# Designing a minibinder against glutamyl-tRNA amidotransferase

The binder covers a mostly helical surface on a Bacteroidota glutamyl-tRNA amidotransferase, whose sequence here may represent just one domain. That surface mixes leucines and alanines with charged and polar side chains. The binder is a helical minibinder of 94 residues.

Target sequence: MSLKDKINEDIKKAMLSKDKVSLEALRAIKSALLLAETDKNATEIDPLMEIKILQKLVKQRVESAEIYKNQNRKDLYETEILQIQVIEKYLPEKMDDNQLKEFLINIIKQENATSIKDMGKVMAIASKELSGKADGKRISDILKQILGN

Starting binder: DLVEEIAETFRRLGRRLREEGVDVDYAEVVERNKEELRRIVEDFLRRHGASALRDSSGRAALAEEIAERLGLPLGEAQTVLDTAYDRAAAALAQ

Predicted starting complex, target first:
């Protein structure tokens, strides 16, 4: 089942349950997918592009939530947090620390990285390949442990 | 022109949503309110500077004003503004 089909199914469920917060998040996902399809001249969006779209939507809501928090708009802040939770259901599950460390060690070996001087190179590769599965702070912390020794 | 890119992106989204069976009138709303859309964008840029749109937070704030003033859904407005900004930025790089 494609992401678009899953989103359409979940929109119907949100309408039936009158879940406005989920419906708004799901409509944002559908709109982003539809606009991306137009830019690709009806070429199907591959799974990596879908992940990037979902991550962009999460990032937007994280940044909006910060604005609303600083404005003391708790109602809008809570709405953004709930929408983030809805969108994250469609992203791959996060890697645990052991899985992440093993993956990063493989990149280090692949790139012949030996020190902190190589960290930028390894970070660039890891950020692309782990998009959605680990945040950049976790990646950099583990890389410092491995390459700093 | 960012305003024209926003208007065109809303027209495209409205057309695509109608093809998916969603009855929306974004093209009509934008055409009827194009002067207001221009005022919203220009006033935002005067208050915050053009560089505010480089950040996702600045674009989100502008999208909120557009959605509220024109009666459009916030999620769609956020997606449209990001798409339009990317296209306007790409056009200037040529």
């Amino acid at each position: 089942m494609s992401l678009k089909d899953k989103i359409n199914e979940d929109i119907k469920k949100a309408m039936l349950s009158k879940d406005k917060v989920s419906l708004e998040a799901l409509r944002a996902i559908k709109s982003a997918l539809l606009l991306a399809e137009t830019d690709k001249n009806a070429t199907e969006i591959d799974p990596l592009m879908e992940i990037k779209i979902l991550q962009k939507l999460v990032k937007q809501r994280v940044e909006s939530a910060e604005i609303y928090k600083n404005q003391n708009r708790k109602d809008l802040y809570e709405t953004e947090i709930l929408q983030i939770q809805v969108i994250e259901k469609y992203l791959p599950e996060k890697m645990d620390d052991n899985q992440l460390k093993e993956f990063l060690i493989n990149i280090i070996k692949q790139e012949n990285a030996t020190s902190i001087k190589d960290m930028g190179k390894v970070m660039a590769i890891a950020s692309k390949e782990l998009s959605g599965k680990a945040d950049g702070k976790r990646i950099s912390d583990i890389l410092k442990q491995i390459l700093g020794n | 022109d960012l305003v024209e890119e926003i208007a065109e992106t809303f027209r495209r989204l409205g057309r695509r949503l109608r093809e998916e069976g969603v009855d929306v009138d974004y093209a009509e709303v934008v055409e009827r309110n194009k002067e207001e859309l221009r005022r919203i964008v220009e006033d935002f840029l005067r208050r915050h500077g053009a560089s505010a749109l480089r950040d996702s937070s600045g674009r989100a704030a502008l999208a909120e004003e557009i959605a509220e003033r024109l009666g459009l859904p916030l999620g769609e407005a956020q997606t449209v503004l990001d798409t339009a900004y990317d296209r306007a930025a790409a056009a200037l790089a040529q």

All structures and effects described here are computed, not measured. Each step edits the binder and compares the result with the working design, the best one so far.

## Step 1

Problem: What is the predicted effect of p.Gln78Glu with p.Val80Ala on binding?

Solution: Negative. In binder helix 5, Gln78 hydrogen-bonds to target Arg61. Glu78 makes this a salt bridge but sits near target Glu80, where repulsion may offset the attraction. Ala80 loses valine's slight contact with target Leu35. Either edit could be responsible, and neither is kept.

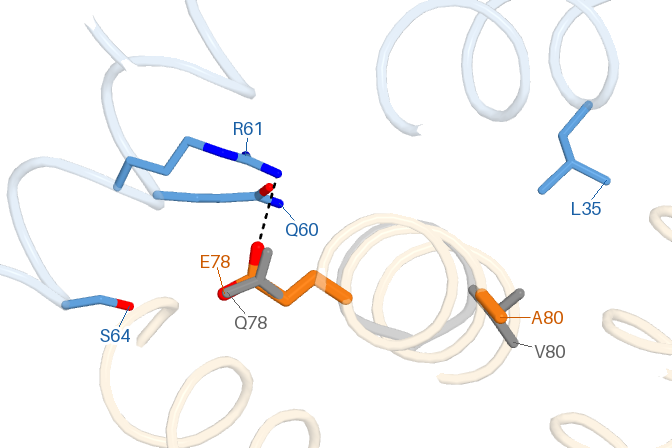
Binder edits p.Gln78Glu and p.Val80Ala near target Leu35 and Arg61, with old side chains gray, new ones orange and target residues blue. These views use one predicted model apiece and draw its polar contacts as dashes; the text follows the consensus of the predictions, so the two can differ.

## Step 2

Problem: Does p.Arg16Asn with p.Leu17Arg help, hurt or leave the prediction alone?

Solution: It hurts greatly. In binder helix 1, Arg16 pairs with target Glu37, and both original residues lie against target Leu34, with Leu17 also touching target Lys30. The variant has no reliable pose. Losing nonpolar cover and adding positive charge near that lysine are plausible causes. Both edits are dropped.

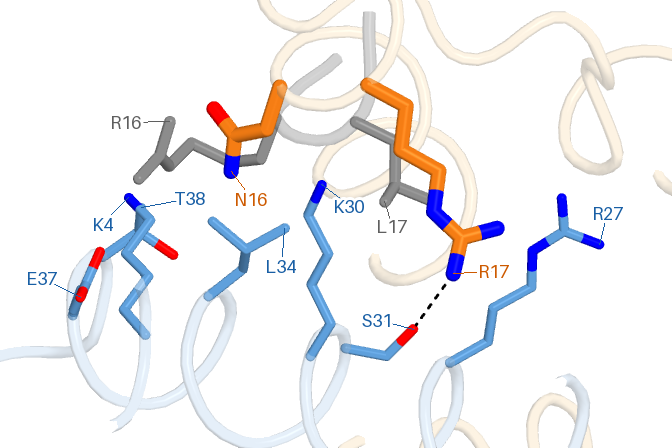
Binder edits p.Arg16Asn and p.Leu17Arg with target Lys30, Leu34 and Glu37.

## Step 3

Problem: What does p.Glu76His do to predicted affinity?

Solution: It lowers it. Glu76, in binder helix 5, rests against target Arg27 and forms a salt bridge with it. A mostly uncharged histidine probably suits that arginine less well, although the variant's pose is too uncertain to tell. Glu76 stays.

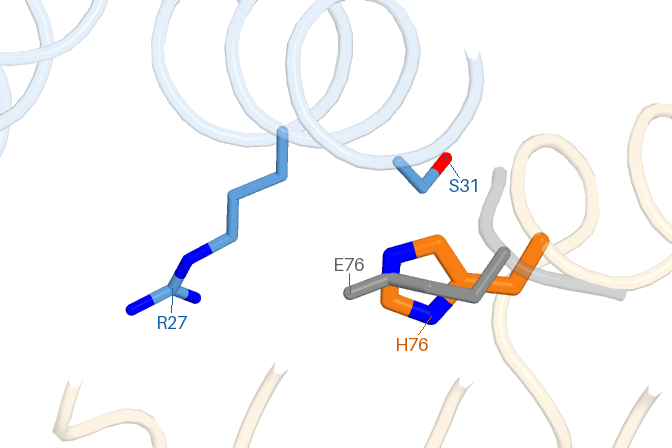
Binder edit p.Glu76His with target Arg27 and Ser31.

## Step 4

Problem: Does p.Asp55Pro impair predicted binding?

Solution: No, it is left about intact. Asp55, in a binder loop, only grazes target Glu63, and proline makes no lasting contact. The bridge from binder Glu76 to target Arg27 also disappears, so that bridge alone may not explain step 3. The edit is not adopted.

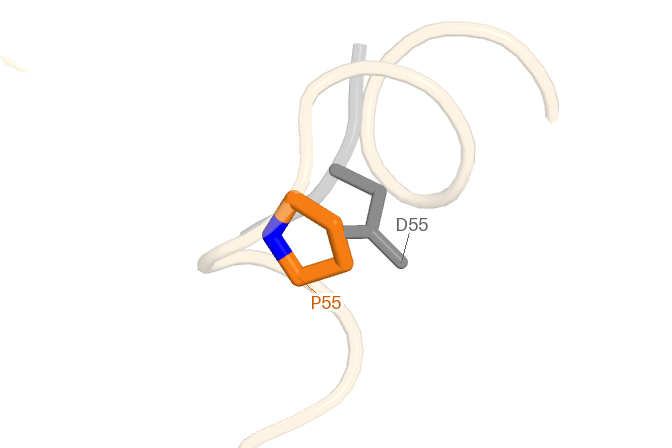
Binder edit p.Asp55Pro, with no target residue close enough to draw.

## Step 5

Problem: Is p.Arg16Met with p.Gln78Arg predicted to be beneficial, detrimental or neutral?

Solution: Strongly beneficial. Met16 gives up arginine's bridge to target Glu37, but removes a positive charge near target Lys4 and settles against target Leu34, Glu37 and Thr38. Arg78 trades the hydrogen bond to target Arg61 for a bridge to target Glu80, despite lying near that arginine. Binder Glu20 also gains a bridge to target Lys30.

Better packing and charge pairing may both contribute, and neither edit can take the credit alone. Both enter the working design.

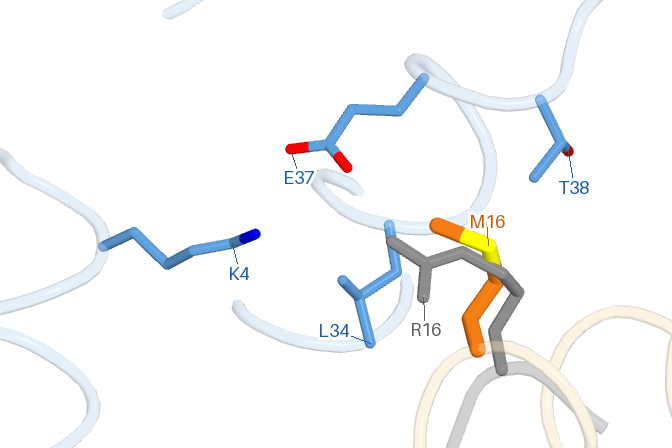
Binder edit p.Arg16Met with target Lys4, Leu34, Glu37 and Thr38.

## Step 6

Problem: How does p.Arg54Lys with p.Asp55Arg affect modelled binding?

Solution: Very negatively. Binder position 54, in helix 3, has no stable target contact with either side chain. Asp55 now lies against target Ile67, which Arg55 scarcely reaches. Binder Ser57 and Asp82 also lose packing against target Tyr68 and Gln60, respectively. The pair may unsettle this region, but the contacts hardly explain so large a loss. Both edits are dropped.

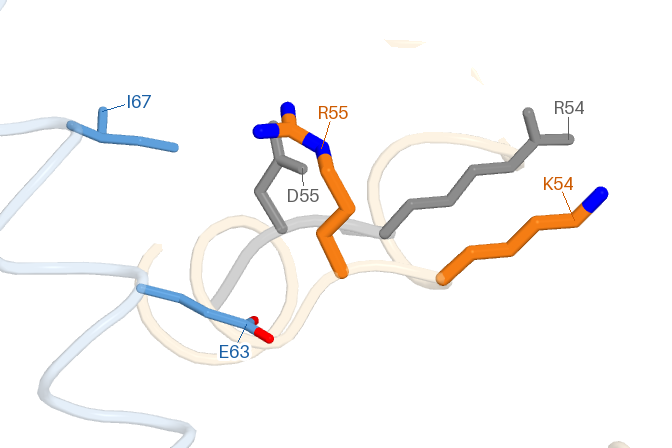
Binder edits p.Arg54Lys and p.Asp55Arg with target Glu63 and Ile67.

## Step 7

Problem: Is p.Glu64Ile expected to help, hurt or be neutral?

Solution: It helps. Glu64, in binder helix 4, touches target Tyr68 in the starting design but has no steady contact in the working design. Ile64 nestles against target Ser64, Ile67 and Tyr68, a largely nonpolar patch that plausibly prefers a hydrocarbon to a charge. The pose shifts: binder Met16 gains target Leu35, while binder Asp55 leaves target Ile67. Ile64 joins the working design.

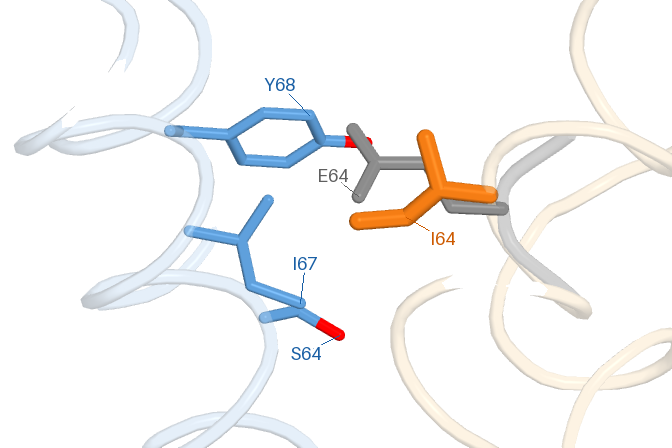
Binder edit p.Glu64Ile with target Ser64, Ile67 and Tyr68, the old binder laid onto the new pose.

## Step 8

Problem: What does p.Val80Thr do to computed affinity?

Solution: It leaves it about unchanged. Valine and threonine are similar in shape, and each only brushes target Leu35 from binder helix 5, so the added hydroxyl probably has little to disturb. Val80 stays.

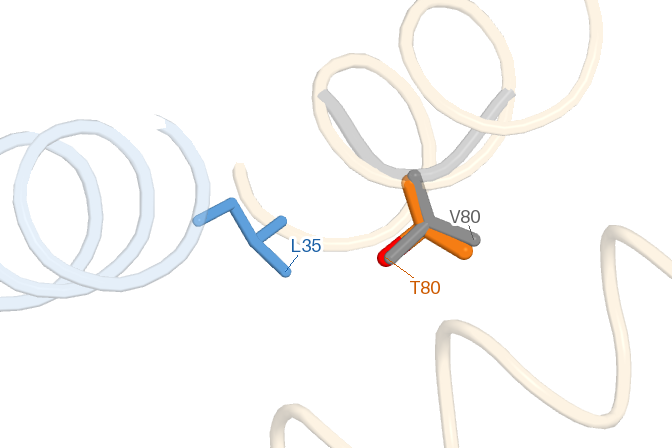
Binder edit p.Val80Thr with target Leu35.

## Step 9

Problem: Does p.Met16Arg with p.Tyr26Phe impair predicted binding?

Solution: No, it stays about level. Arg16 gives up methionine's contacts with target Leu35 and Thr38 and again sits near target Lys4, but keeps target Leu34 and restores the bridge to target Glu37. These changes may balance, which cautions against crediting step 5 to methionine alone. In binder helix 2, either ring at position 26 just skims target Arg27. Neither edit is kept.

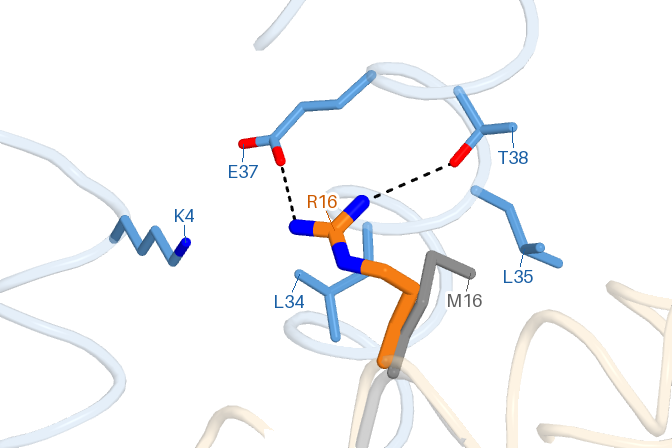
Binder edit p.Met16Arg with target Lys4, Leu34, Leu35, Glu37 and Thr38.

## Step 10

Problem: Which label fits the prediction for p.Arg78Leu: beneficial, detrimental or neutral?

Solution: Neutral. In the current pose, binder Arg78 lies against target Gln60 and bridges to target Glu63. Leu78 loses the bridge, keeps the packing and hydrogen-bonds to target Gln60 through backbone. Positive charge therefore seems dispensable here. Arg78 remains.

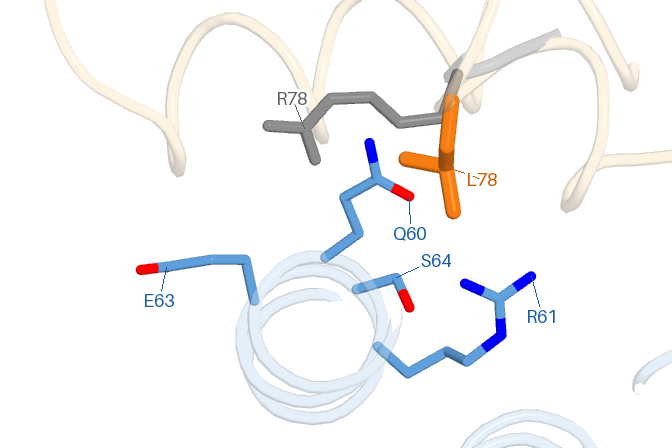
Binder edit p.Arg78Leu with target Gln60, Arg61, Glu63 and Ser64.

## Step 11

Problem: What is the expected effect of p.Met16Arg with p.Ile64Phe on binding?

Solution: Strongly negative. Arg16 makes the same contacts as in step 9, while Phe64 loses isoleucine's hold on target Ser64, Ile67 and Tyr68. The pose shifts, and binder Glu20 and Val22 leave target Lys30. Since Arg16 is tolerated in step 9, the bulky, rigid ring is the likelier cause, though it is not tested alone. Both edits are dropped.

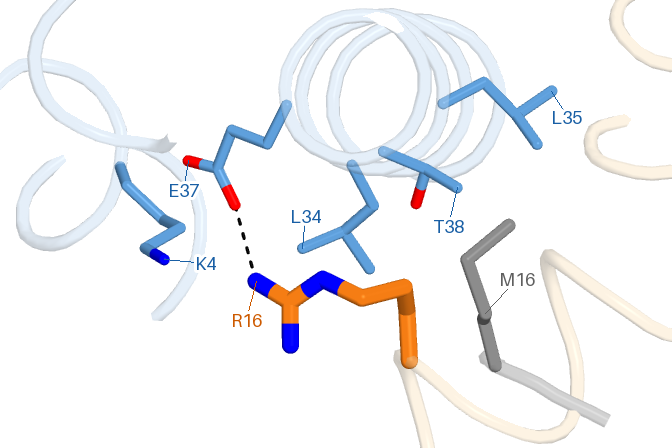
Binder edit p.Met16Arg beside target Lys4, Leu34 and Glu37.

## Step 12

Problem: Does p.Glu20Asn help or hurt predicted binding, or neither?

Solution: Neither. Glu20, in binder helix 1, bridges to target Lys4 and Lys30 and touches target Leu34. Asn20 retains only packing against that Lys30. The bridges may add little because water competes for their charges. Glu20 stays.

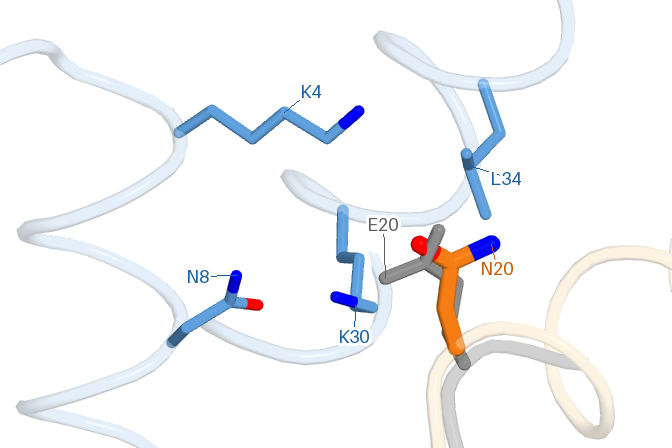
Binder edit p.Glu20Asn with target Lys4, Lys30 and Leu34.

## Step 13

Problem: What does p.Leu74Glu do to modelled affinity?

Solution: It leaves it much the same. Leu74, in binder helix 5, leans on target Tyr68. Glu74 instead hydrogen-bonds to target Ser64 and approaches the like charge of target Glu80. The new bond may compensate for repulsion and lost packing. Leu74 stays.

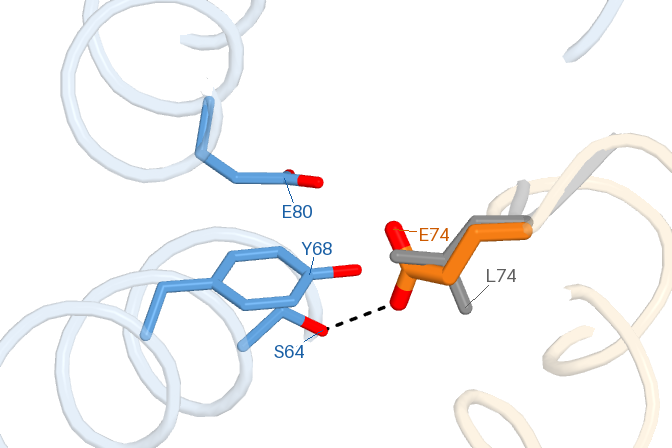
Binder edit p.Leu74Glu with target Ser64, Tyr68 and Glu80.

## Step 14

Problem: Is p.Leu17Met predicted to impair binding?

Solution: No, binding is about intact. Like leucine, binder Met17 sits against target Lys30 and Leu34. A nonpolar side chain of similar size appears sufficient, consistent with the loss in step 2, where arginine is one of two edits. Leu17 stays.

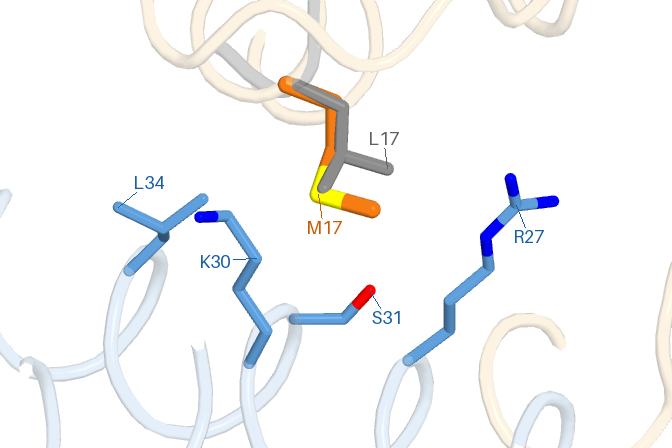
Binder edit p.Leu17Met with target Lys30 and Leu34.

## Step 15

Problem: Is p.Leu13Tyr with p.Ser56His computed to be beneficial, detrimental or neutral?

Solution: Strongly detrimental. Leu13, in binder helix 1, fits against target Ser31 and Leu35, whereas Tyr13 merely grazes target Arg27. In binder helix 4, Ser56 hydrogen-bonds to target Glu63. His56 instead bonds to the backbone of target Gln60 and presses against both residues. The binder takes a different pose, suggesting that one or both rings are too large. Neither is kept.

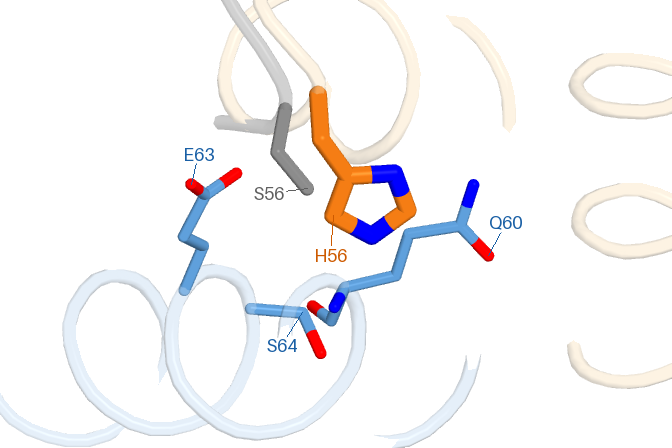
Binder edit p.Ser56His with target Gln60, Glu63 and Ser64, the old binder laid onto the new pose.

## Step 16

Problem: What is the predicted effect of p.Glu76Trp on binding?

Solution: Negative. Binder Trp76 touches target Arg27 and Ala28 but loses glutamate's salt bridge to that arginine and its contact with target Ser31. Together with step 3, this suggests that an acidic, flexible side chain suits the site better than a ring. Glu76 stays.

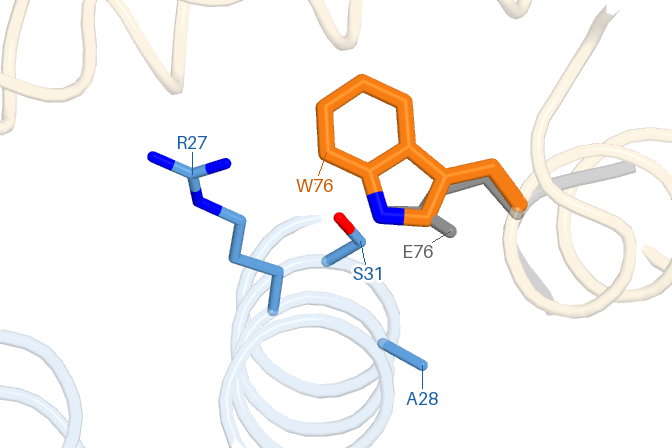
Binder edit p.Glu76Trp with target Arg27, Ala28 and Ser31.

## Step 17

Problem: How does the prediction rate p.Tyr26Phe with p.Arg54Ser: helps, hurts or neutral?

Solution: Neutral. Phe26 loses tyrosine's faint contact with target Arg27, and binder position 54 still makes no lasting contact. Binder Pro73 gains target Arg27, while binder Glu20 loses its bridge to target Lys4. Both edited positions appear peripheral, which points tentatively to Arg55 as the trouble in step 6. Neither edit is adopted.

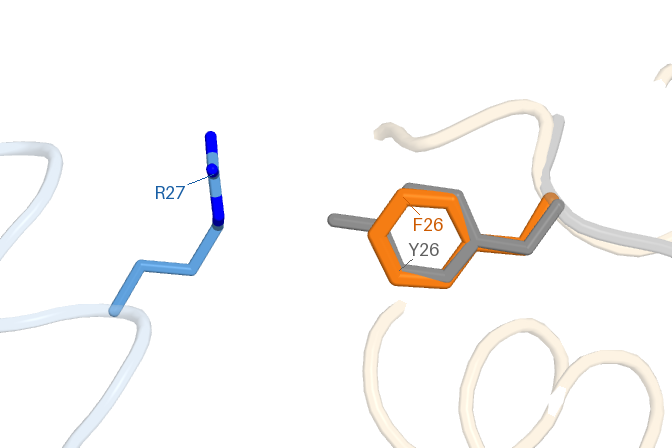
Binder edit p.Tyr26Phe with target Arg27.

## What the target wants

The best design comes from step 7 and carries p.Arg16Met, p.Glu64Ile and p.Gln78Arg. It is predicted to bind far better than the starting binder, with a confidently modelled interface.

Final binder: DLVEEIAETFRRLGRMLREEGVDVDYAEVVERNKEELRRIVEDFLRRHGASALRDSSGRAALAIEIAERLGLPLGEARTVLDTAYDRAAAALAQ

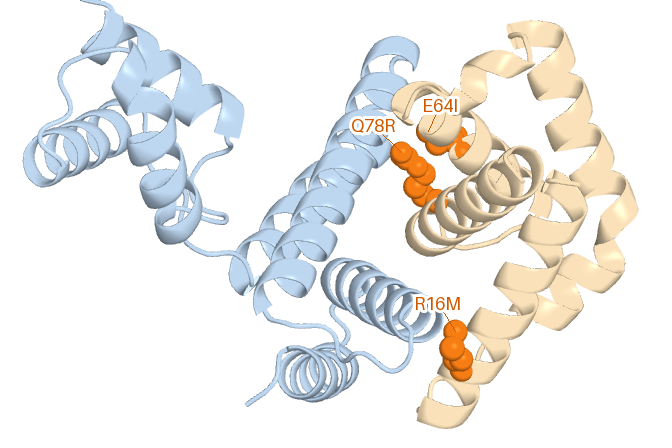
The final complex, with the target pale blue, the binder pale orange and side chains that differ from the start as orange spheres.

The predictions favor covering two largely nonpolar patches. Binder Thr9, Leu13, Met16 and Leu17 cover the one around target Leu34 and Leu35. Leucine or methionine serves at binder position 17, and position 16 also appears to accept arginine. Binder Ile64 covers target Ile67 and Tyr68, and is the only edit that improves the prediction on its own.

Among polar contacts, the predictions favor binder Glu76 beside target Arg27. Binder Ser56 bonds to target Glu63, while binder Glu68 and Asp82 pair with target Arg73 and Lys56, respectively, though none of these three is tested alone. Binder positions 20, 74, 78 and 80 each tolerate a change of chemistry.

The predictions argue against histidine or tryptophan at binder position 76. Less certainly, because each comes in a pair of edits, they disfavor Tyr13, Asn16, Arg17, Arg55, His56, Phe64 and Glu78 in the binder. Overall, they favor well-fitting aliphatic side chains on the nonpolar patches over bulky rings or simply more salt bridges.